# Antibody Fv variants against a Burkholderiaceae transposase

Target, a Burkholderiaceae transposase (possibly a single domain): MLFPPLRVRMKRKPVRGTLARYEERIVEVLGEARGQRVMIRSIHPDGIERQTAVKWVNLLPLDGQLF

Starting Fv, numbered sequentially along each chain: VH: QVQLQESGPGLVKPSETLSLTCTVSGGSNPNKVYSWGWIRQPPGKGLEWIGSILSSGLIYYNPSLKSRVTISVDTSKNQFSLKMNSMTAADTAVYYCAREVLEEVRGPGDKWVFSFDYWGQGTLVTVSS VL: QSALTQPPSVSGAPGQRVAISCTGSSANIGAGNYVHWYQQLPRTAPKLLIYGNNQRASGVPDRFSGSQSGTSASLVITGLQPEDEADYFCQSYDSSLGGRVFGTGTKVTVL

Computed backbone of the complex, before any changes:
């Protein structure tokens, strides 16, 4: 269990440039997509991963740092 | 001001497992993304990244060491740990824990980059019979 | 081949300029991966000097500067001071090795 249970969901649709968590990833919001989704990309030490669209309510705030 | 301190035995016998802990104290900026890593330096030589844990919980390992390295975290104690199996004389080194911070940069490339902004003092681990 | 290579040593008199090269490849610097620089004073931990090719870390004097071109990077120290005598390491990401890689290190000697 790498993460605590969900404590706080995003309170509003995140804007372009917002950093958030999606599953085990840290992601940047790139813009809106259809169906209450946003385009995201992973922030990754080995470079930029491919863009994908997810339901914005499934993004978590960055609060929940390890330390 | 964040501080990192390594702890663990300074002597390990060949073939045994190294176990080190890094205790993290001080504040982290809740609006920043961090990664927490282990780096080693053989005496008089250069630096080798061992592995890191991203603030999301995802763990990355140096592929050359991955088969014998495990990184873990205990958030209740503000600690993350390194285990390295099958130690040999070639593994004698100063072991550092360090924090990586994700920063926005200006340039033609990606606007996000990690760098190691705070390091522990290091702990010498000698592998000897 | 995917390693970052630095000259083993460079030297200069106080007040002079020294430059330290970090030679990489298409798997690291040449892929657009940023270069960071660390100073390691004798018997101490590394300290971040430069990140993102050319951004000085907090508290680092402006006589330290970094640049990148092609598959290589450079750290320049102007107005060399006795306290600059240390080892200097570049660092980047290497896709063929699959992780963070540090340069071979350069000892700066102040004459």
């Amino acid at each position: 269990m790498l993460f605590p249970p969900l404590r706080v969901r995003m309170k509003r649709k995140p804007v372009r440039g917002t950093l958030a968590r999606y599953e085990e990833r840290i992601v940047e919001v790139l813009g809106e997509a259809r169906g209450q989704r946003v385009m995201i990309r992973s922030i990754h030490p080995d470079g930029i991963e491919r863009q994908t669209a997810v339901k914005w309510v499934n993004l978590l705030p960055l609060d929940g740092q390890l330390f | 001001q964040v501080q990192l301190q390594e702890s663990g035995p300074g002597l390990v016998k060949p073939s045994e497992t190294l176990s080190l802990t890094c205790t993290v104290s001080g504040g982290s900026n809740p609006n920043k993304v961090y990664s927490w890593g282990w780096i080693r330096q053989p005496p008089g030589k250069g630096l080798e990244w061992i592995g890191s844990i991203l603030s999301s919980g995802l763990i990355y390992y140096n592929p050359s060491l991955k088969s014998r390295v495990t990184i873990s975290v205990d958030t209740s104690k503000n600690q993350f740990s390194l285990k390295m199996n099958s130690m040999t004389a070639a593994d004698t080194a100063v072991y550092y824990c360090a924090r990586e911070v994700l920063e926005e940069v200006r340039g033609p490339g990606d606007k996000w980059v990690f760098s190691f902004d705070y390091w522990g003092q290091g702990t010498l681990v000698t592998v000897s019979s | 081949q995917s390693a970052l290579t630095q000259p083993p040593s460079v030297s200069g008199a106080p007040g002079q300029r020294v430059a330290i090269s970090c030679t990489g490849s298409s798997a690291n610097i040449g892929a657009g991966n940023y270069v960071h620089w660390y100073q390691q004073l004798p018997r101490t931990a590394p300290k971040l000097l430069i990140y993102g090719n050319n951004q000085r870390a907090s508290g680092v004097p402006d006589r330290f500067s970094g640049s990148q071109s092609g598959t290589s990077a450079s750290l320049v120290i102007t107005g060399l001071q006795p306290e600059d005598e240390a080892d200097y390491f570049c660092q980047s990401y290497d896709s063929s090795l699959g992780g963070r890689v540090f340069g071979t290190g350069t000892k700066v000697t102040v004459l």

All structures and binding outcomes described here were computed, not measured experimentally.

## 1. Both CDR3 loops

Heavy-chain Asp110Glu and Phe114Arg, combined with light-chain Tyr93Lys, were predicted to be harmful. Originally, Asp110 formed a salt bridge with target Arg41, Phe114 grazed target Ile43, and Tyr93 packed against target Pro45 and Asp46. The variant could not be placed reliably on the target, so the cause remained unclear and the starting design stayed the current lead.

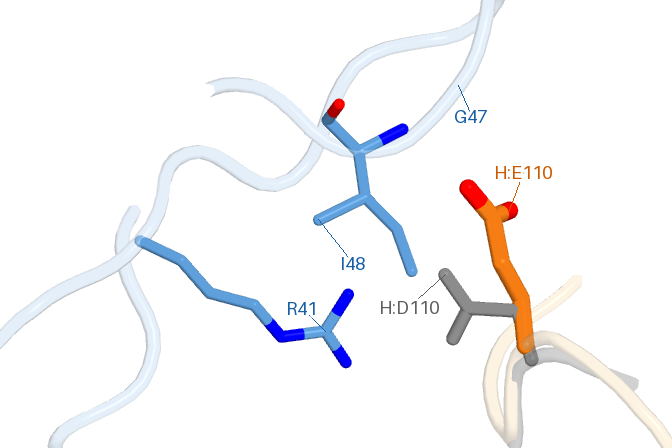
Heavy-chain Asp110Glu, overlaid on the earlier pose near target Arg41, with the old side chain gray, the new one orange and target residues blue. These views use one predicted model apiece and draw its polar contacts as dashes; the discussion ignores those that don't recur across predictions.

## 2. Heavy-chain positions 31 and 56

Asn31Asp (CDR-H1) with Ser56Tyr (CDR-H2) left predicted affinity essentially unchanged. Position 31 lost a marginal contact with target Leu62. Ser56 had hydrogen-bonded to the target's Glu24 backbone and packed on its Ile26; in a shifted pose, the bulkier tyrosine engaged target Arg21, Leu62 and Asp63. The salt bridge to target Arg41 disappeared, and gains may have offset losses. Neither mutation was kept.

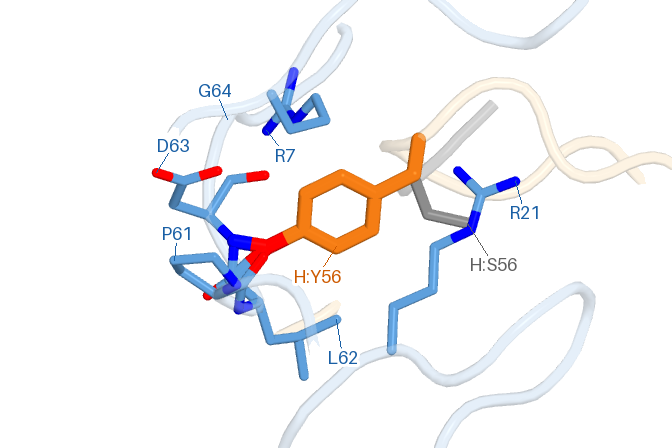
Heavy-chain Ser56Tyr with target Arg21, Leu62 and Asp63.

## 3. CDR-H2 and both CDR3 loops

Heavy-chain Gly57Pro and Phe114Met, with light-chain Tyr93Phe, were predicted to be harmless but brought no gain. The pose shifted, with Pro57 packing on target Pro5 and Met114 on target His44, where their predecessors had made only glancing contacts. Phe93 still covered target Pro45 and Asp46, suggesting that this packing did not need the tyrosine hydroxyl. The current lead stood.

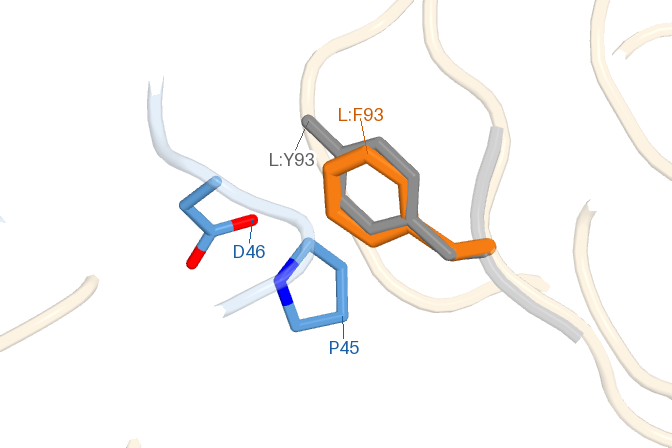
Light-chain Tyr93Phe with target Pro45 and Asp46.

## 4. Heavy-chain positions 56 and 57

Predicted affinity increased with Ser56Pro and Gly57Asp. As the pose shifted, position 56 left target Glu24 and Ile26 to pack on target Leu66. Asp57 formed salt bridges with target Arg7 and Arg21, whereas glycine had merely brushed target Phe3. Heavy-chain Leu58 also settled against that Arg21. Charge pairing and new packing plausibly outweighed the lost salt bridge to target Arg41, and this variant became the current lead.

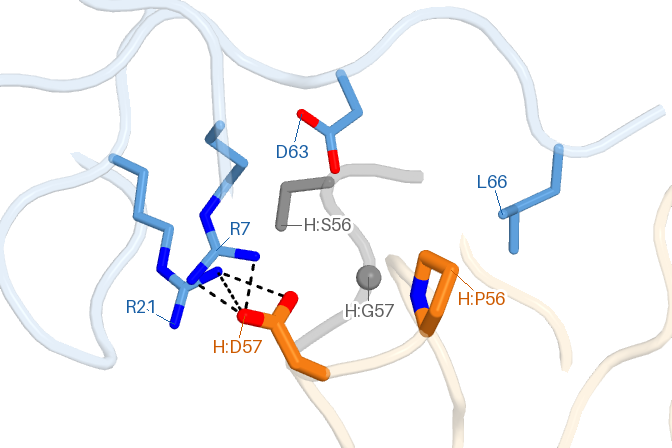
Heavy-chain Ser56Pro and Gly57Asp with target Arg7, Arg21 and Leu66.

## 5. Heavy-chain positions 54, 56 and 110

Leu54Val, Pro56Glu and Asp110Gly were together predicted to be tolerated, without benefit. Valine preserved the packing on target Ile26, while Glu56 retained little of proline's contact with target Leu66. Position 110 lost a backbone hydrogen bond with target Arg41, but heavy-chain Asp57 gained one with target Arg21. Neither Pro56 nor Asp110 therefore seemed indispensable, although the current lead was retained.

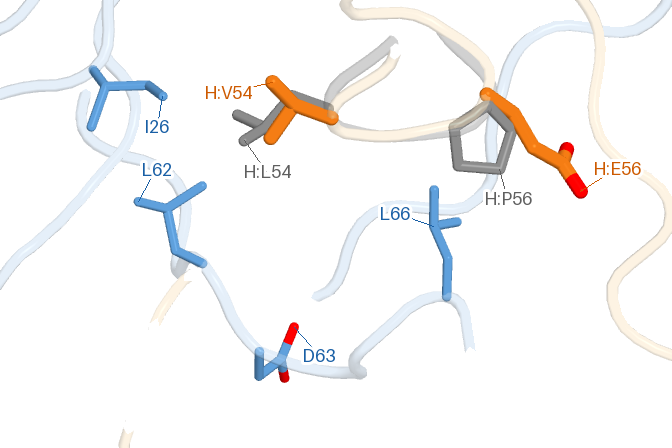
Heavy-chain Leu54Val and Pro56Glu with target Ile26 and Leu66.

## 6. Heavy-chain positions 33 and 54

Val33Tyr together with Leu54Phe was expected to help. Val33 had packed only on target Leu62, and tyrosine reached target Leu19 as well. Phe54 kept leucine's contact with target Ile26 and added target Leu62. The larger rings probably covered this hydrophobic patch more fully, and both entered the current lead.

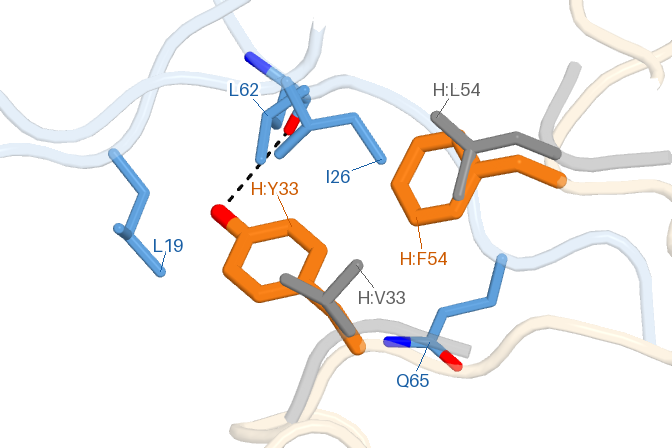
Heavy-chain Leu54Phe and Val33Tyr with target Leu19, Ile26 and Leu62.

## 7. Heavy-chain positions 104, 110 and 114

The CDR-H3 mutations Glu104Lys, Asp110Gly and Phe114Trp were predicted to be advantageous. Glu104 had lain near the like-charged Glu28 of the target, with which lysine instead formed a salt bridge. Gly110 gave up the backbone hydrogen bond with target Arg41, onto which heavy-chain Lys111 now packed. Trp114 kept phenylalanine's contact with target His44 but not with target Ile26. Turning repulsion into attraction was the likeliest explanation, though it was not tested alone. All three joined the current lead.

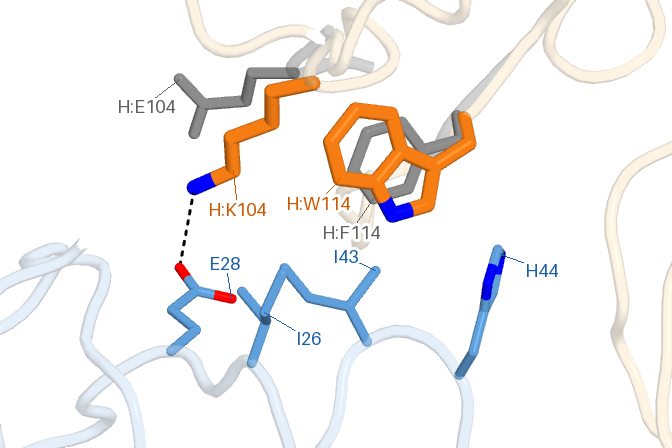
Heavy-chain Phe114Trp and Glu104Lys with target Glu28 and His44.

## 8. Heavy-chain positions 102 and 104

With Leu102Tyr and Lys104Met, predicted affinity decreased sharply. Tyr102 kept leucine's packing on target Ile43, reached target Leu19 and hydrogen-bonded to target Glu28, but the neutral Met104 lost the salt bridge to that glutamate. In CDR-H2, Ser55 also released target Asp63, and Asp57 lost its backbone bond with target Arg21. The tyrosine's added contacts apparently could not compensate, and the variant was discarded.

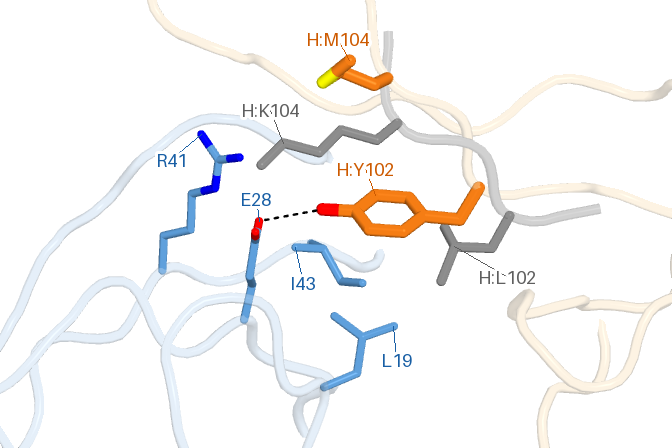
Heavy-chain Leu102Tyr and Lys104Met with target Leu19, Glu28 and Ile43.

## 9. Heavy-chain positions 33, 55 and 60

The combination of Tyr33Leu, Ser55Glu and Tyr60Ile was expected to hurt. Leu33 still packed on target Leu19 and Leu62. Glu55 exchanged serine's hydrogen bond with target Asp63 for salt bridges with target Arg7 and Arg21, while Ile60 lost tyrosine's hydrogen bond to the target's Glu24 backbone. The two forfeited bonds may have mattered more than an extra acid beside the arginines. The current lead was unchanged.

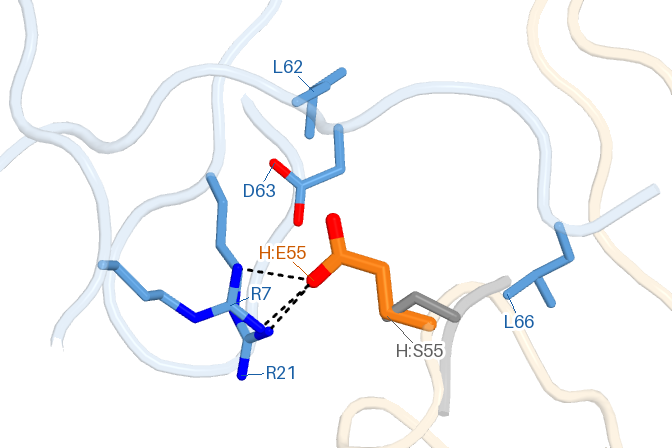
Heavy-chain Ser55Glu with target Arg7, Arg21 and Asp63.

## 10. Heavy-chain positions 28 and 33

Ser28Arg, paired with the reversion Tyr33Val, was predicted to be damaging. Serine had only skimmed target Gln65, whereas Arg28 packed on target Phe67 and hydrogen-bonded to its backbone. The short Val33, however, no longer reached target Leu19. Heavy-chain Ser55 also lost hold of target Asp63, as did the heavy-chain Asp57 backbone bond with target Arg21. These losses probably dominated, and neither mutation was adopted.

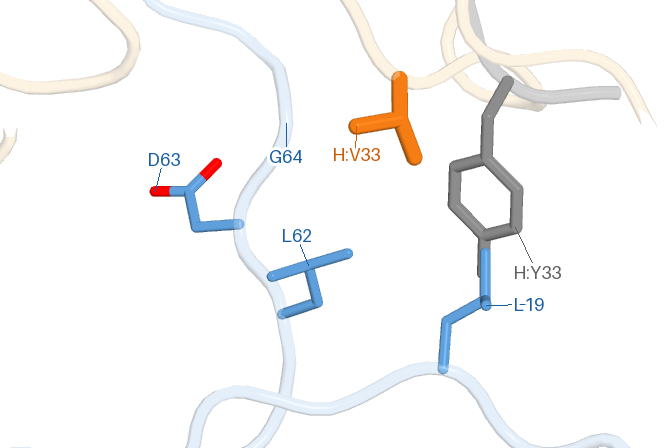
Heavy-chain Tyr33Val with target Leu19 and Leu62.

## 11. Heavy-chain positions 29 and 54

Asn29Asp and Phe54Tyr made little difference to predicted affinity. Position 29 kept its hydrogen bond with target Gln65, as suits a bond made through the backbone. Tyr54 stayed on target Ile26 but traded packing on target Leu62 for packing and a hydrogen bond at target Asp63. The exchange appeared roughly even and was not carried forward.

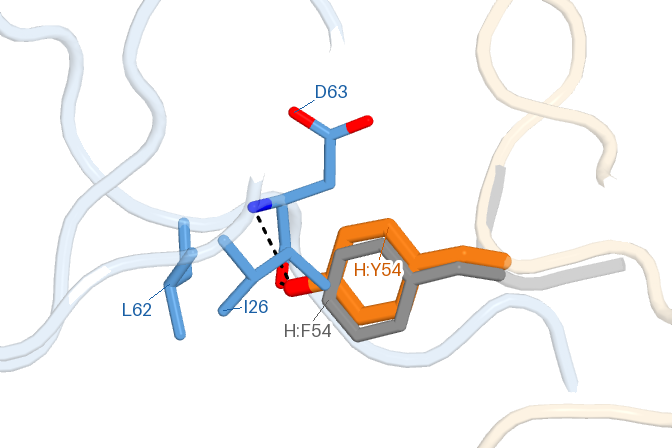
Heavy-chain Phe54Tyr with target Ile26, Leu62 and Asp63.

## 12. Heavy-chain positions 54 and 55

Phe54Gln with Ser55Thr was predicted to be severely harmful. The polar Gln54 still met target Ile26 but lost target Leu62. Thr55, despite keeping a hydroxyl, did not reproduce serine's bond to target Asp63, and heavy-chain Asp57 lost both its salt bridge and its backbone bond with target Arg21. Reduced hydrophobic cover or threonine's branching may have unsettled CDR-H2. The current lead remained.

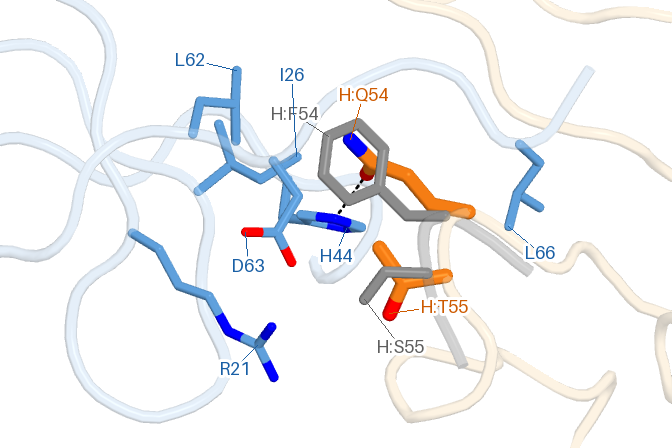
Heavy-chain Phe54Gln and Ser55Thr with target Ile26, Leu62 and Asp63.

## 13. Heavy-chain positions 54 and 57

Phe54Tyr, this time with Asp57Thr, was predicted to be tolerated, with no advantage. Tyr54 again contacted target Ile26 and Asp63. Thr57 kept the backbone bond with target Arg21 and replaced the salt bridge with a hydrogen bond, while removing a negative charge near target Asp63. A neutral polar residue thus seemed sufficient here, but the current lead was kept.

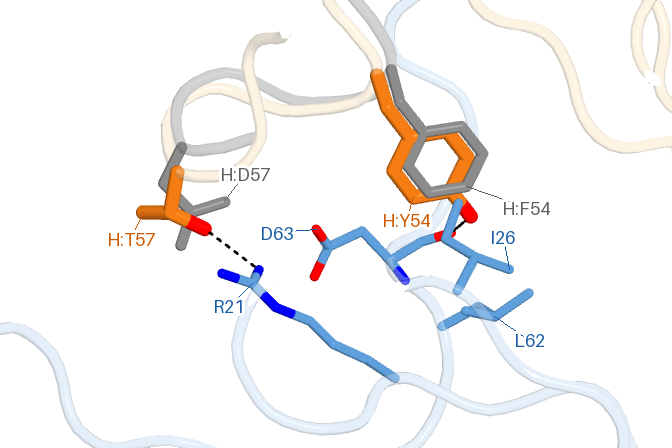
Heavy-chain Phe54Tyr and Asp57Thr with target Arg21, Ile26 and Asp63.

## 14. Heavy-chain positions 54 and 55

A large decrease in predicted affinity followed Phe54Gly and Ser55Leu. Glycine had no side chain to pack on target Ile26 and Leu62, and leucine had no hydroxyl to offer target Asp63. Both made only faint contacts, and heavy-chain Asp57 lost its backbone bond with target Arg21. New packing elsewhere seemingly could not replace these interactions, and the variant was dropped.

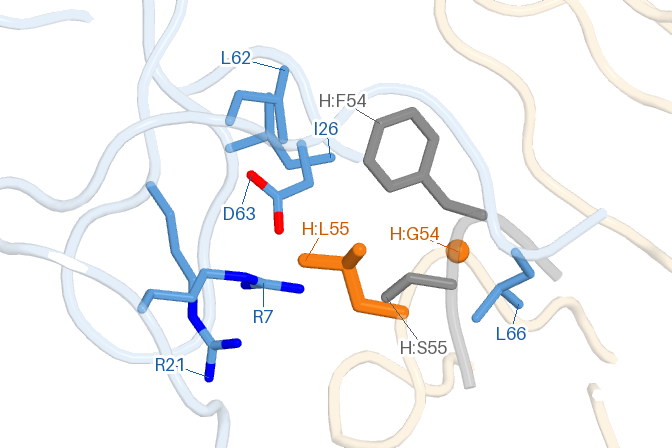
Heavy-chain Ser55Leu and Phe54Gly with target Ile26, Leu62 and Asp63.

## 15. CDR-H2 and CDR-L3

Heavy-chain Leu58Phe and Tyr60Trp, with light-chain Tyr93Asp, were expected neither to help nor to hurt. Phe58 added target Arg25 to leucine's contacts with target Arg21, Glu24 and Ile26. Trp60 replaced the hydrogen bond to the target's Glu24 backbone with packing on its Ile26 and Pro45. Asp93 packed on that proline but lost tyrosine's bond to its backbone and contact with target His44. Added packing may have balanced the lost bonds, and the current lead stood.

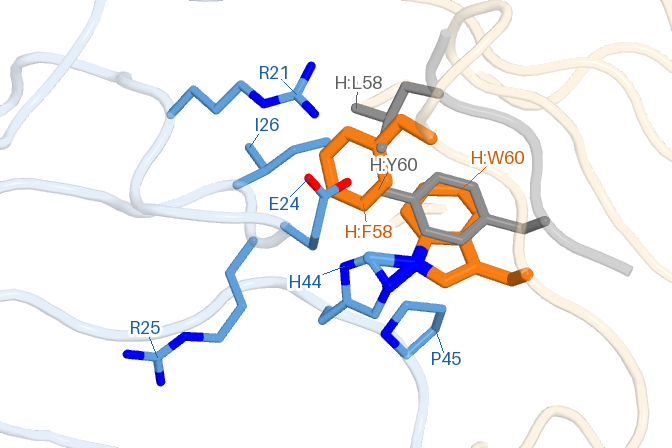
Heavy-chain Leu58Phe and Tyr60Trp with target Arg21, Glu24, Arg25, Ile26 and Pro45.

## Final design and the preferences of the target

Variant 7 was the best design overall, carrying heavy-chain Val33Tyr, Leu54Phe, Ser56Pro, Gly57Asp, Glu104Lys, Asp110Gly and Phe114Trp. Its predicted binding was far better than that of the starting Fv, with moderate confidence in the modelled interface.

Final sequence: VH: QVQLQESGPGLVKPSETLSLTCTVSGGSNPNKYYSWGWIRQPPGKGLEWIGSIFSPDLIYYNPSLKSRVTISVDTSKNQFSLKMNSMTAADTAVYYCAREVLEKVRGPGGKWVWSFDYWGQGTLVTVSS VL: QSALTQPPSVSGAPGQRVAISCTGSSANIGAGNYVHWYQQLPRTAPKLLIYGNNQRASGVPDRFSGSQSGTSASLVITGLQPEDEADYFCQSYDSSLGGRVFGTGTKVTVL

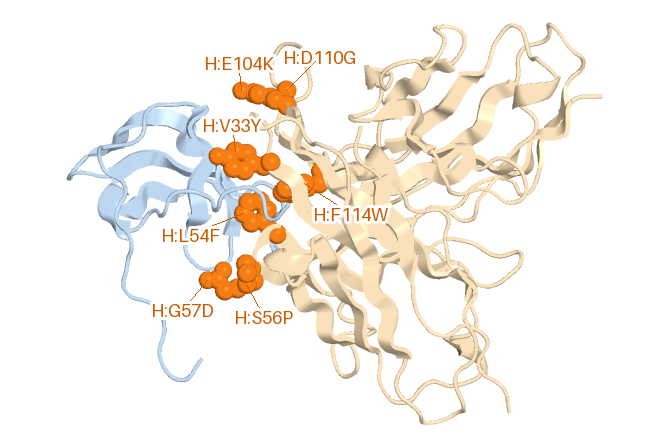
The final complex, with the target pale blue, the binder pale orange and the mutated side chains as orange spheres.

Because mutations always came in groups, the preference at each position remained an inference. The predictions favored large hydrophobic side chains over the target's Leu19, Ile26 and Leu62: tyrosine at heavy-chain 33, and phenylalanine or tyrosine at heavy-chain 54. They also favored a positive charge at heavy-chain 104, opposite target Glu28, and aspartate or threonine at heavy-chain 57, facing target Arg21. Serine suited heavy-chain 55, and its bond to target Asp63 was missing from every later variant with lower predicted affinity.

This core was flanked by heavy-chain Leu102, Trp112 and Trp114 against target Ile43 and His44, and by heavy-chain Pro56, Trp36 and framework residues around the target's terminal Leu66 and Phe67. Heavy-chain 58 and 110 and light-chain 93 appeared more permissive. On the heavy chain, the predictions argued against an acidic or neutral residue at 104, valine at 33, glycine or glutamine at 54, and anything larger than serine at 55.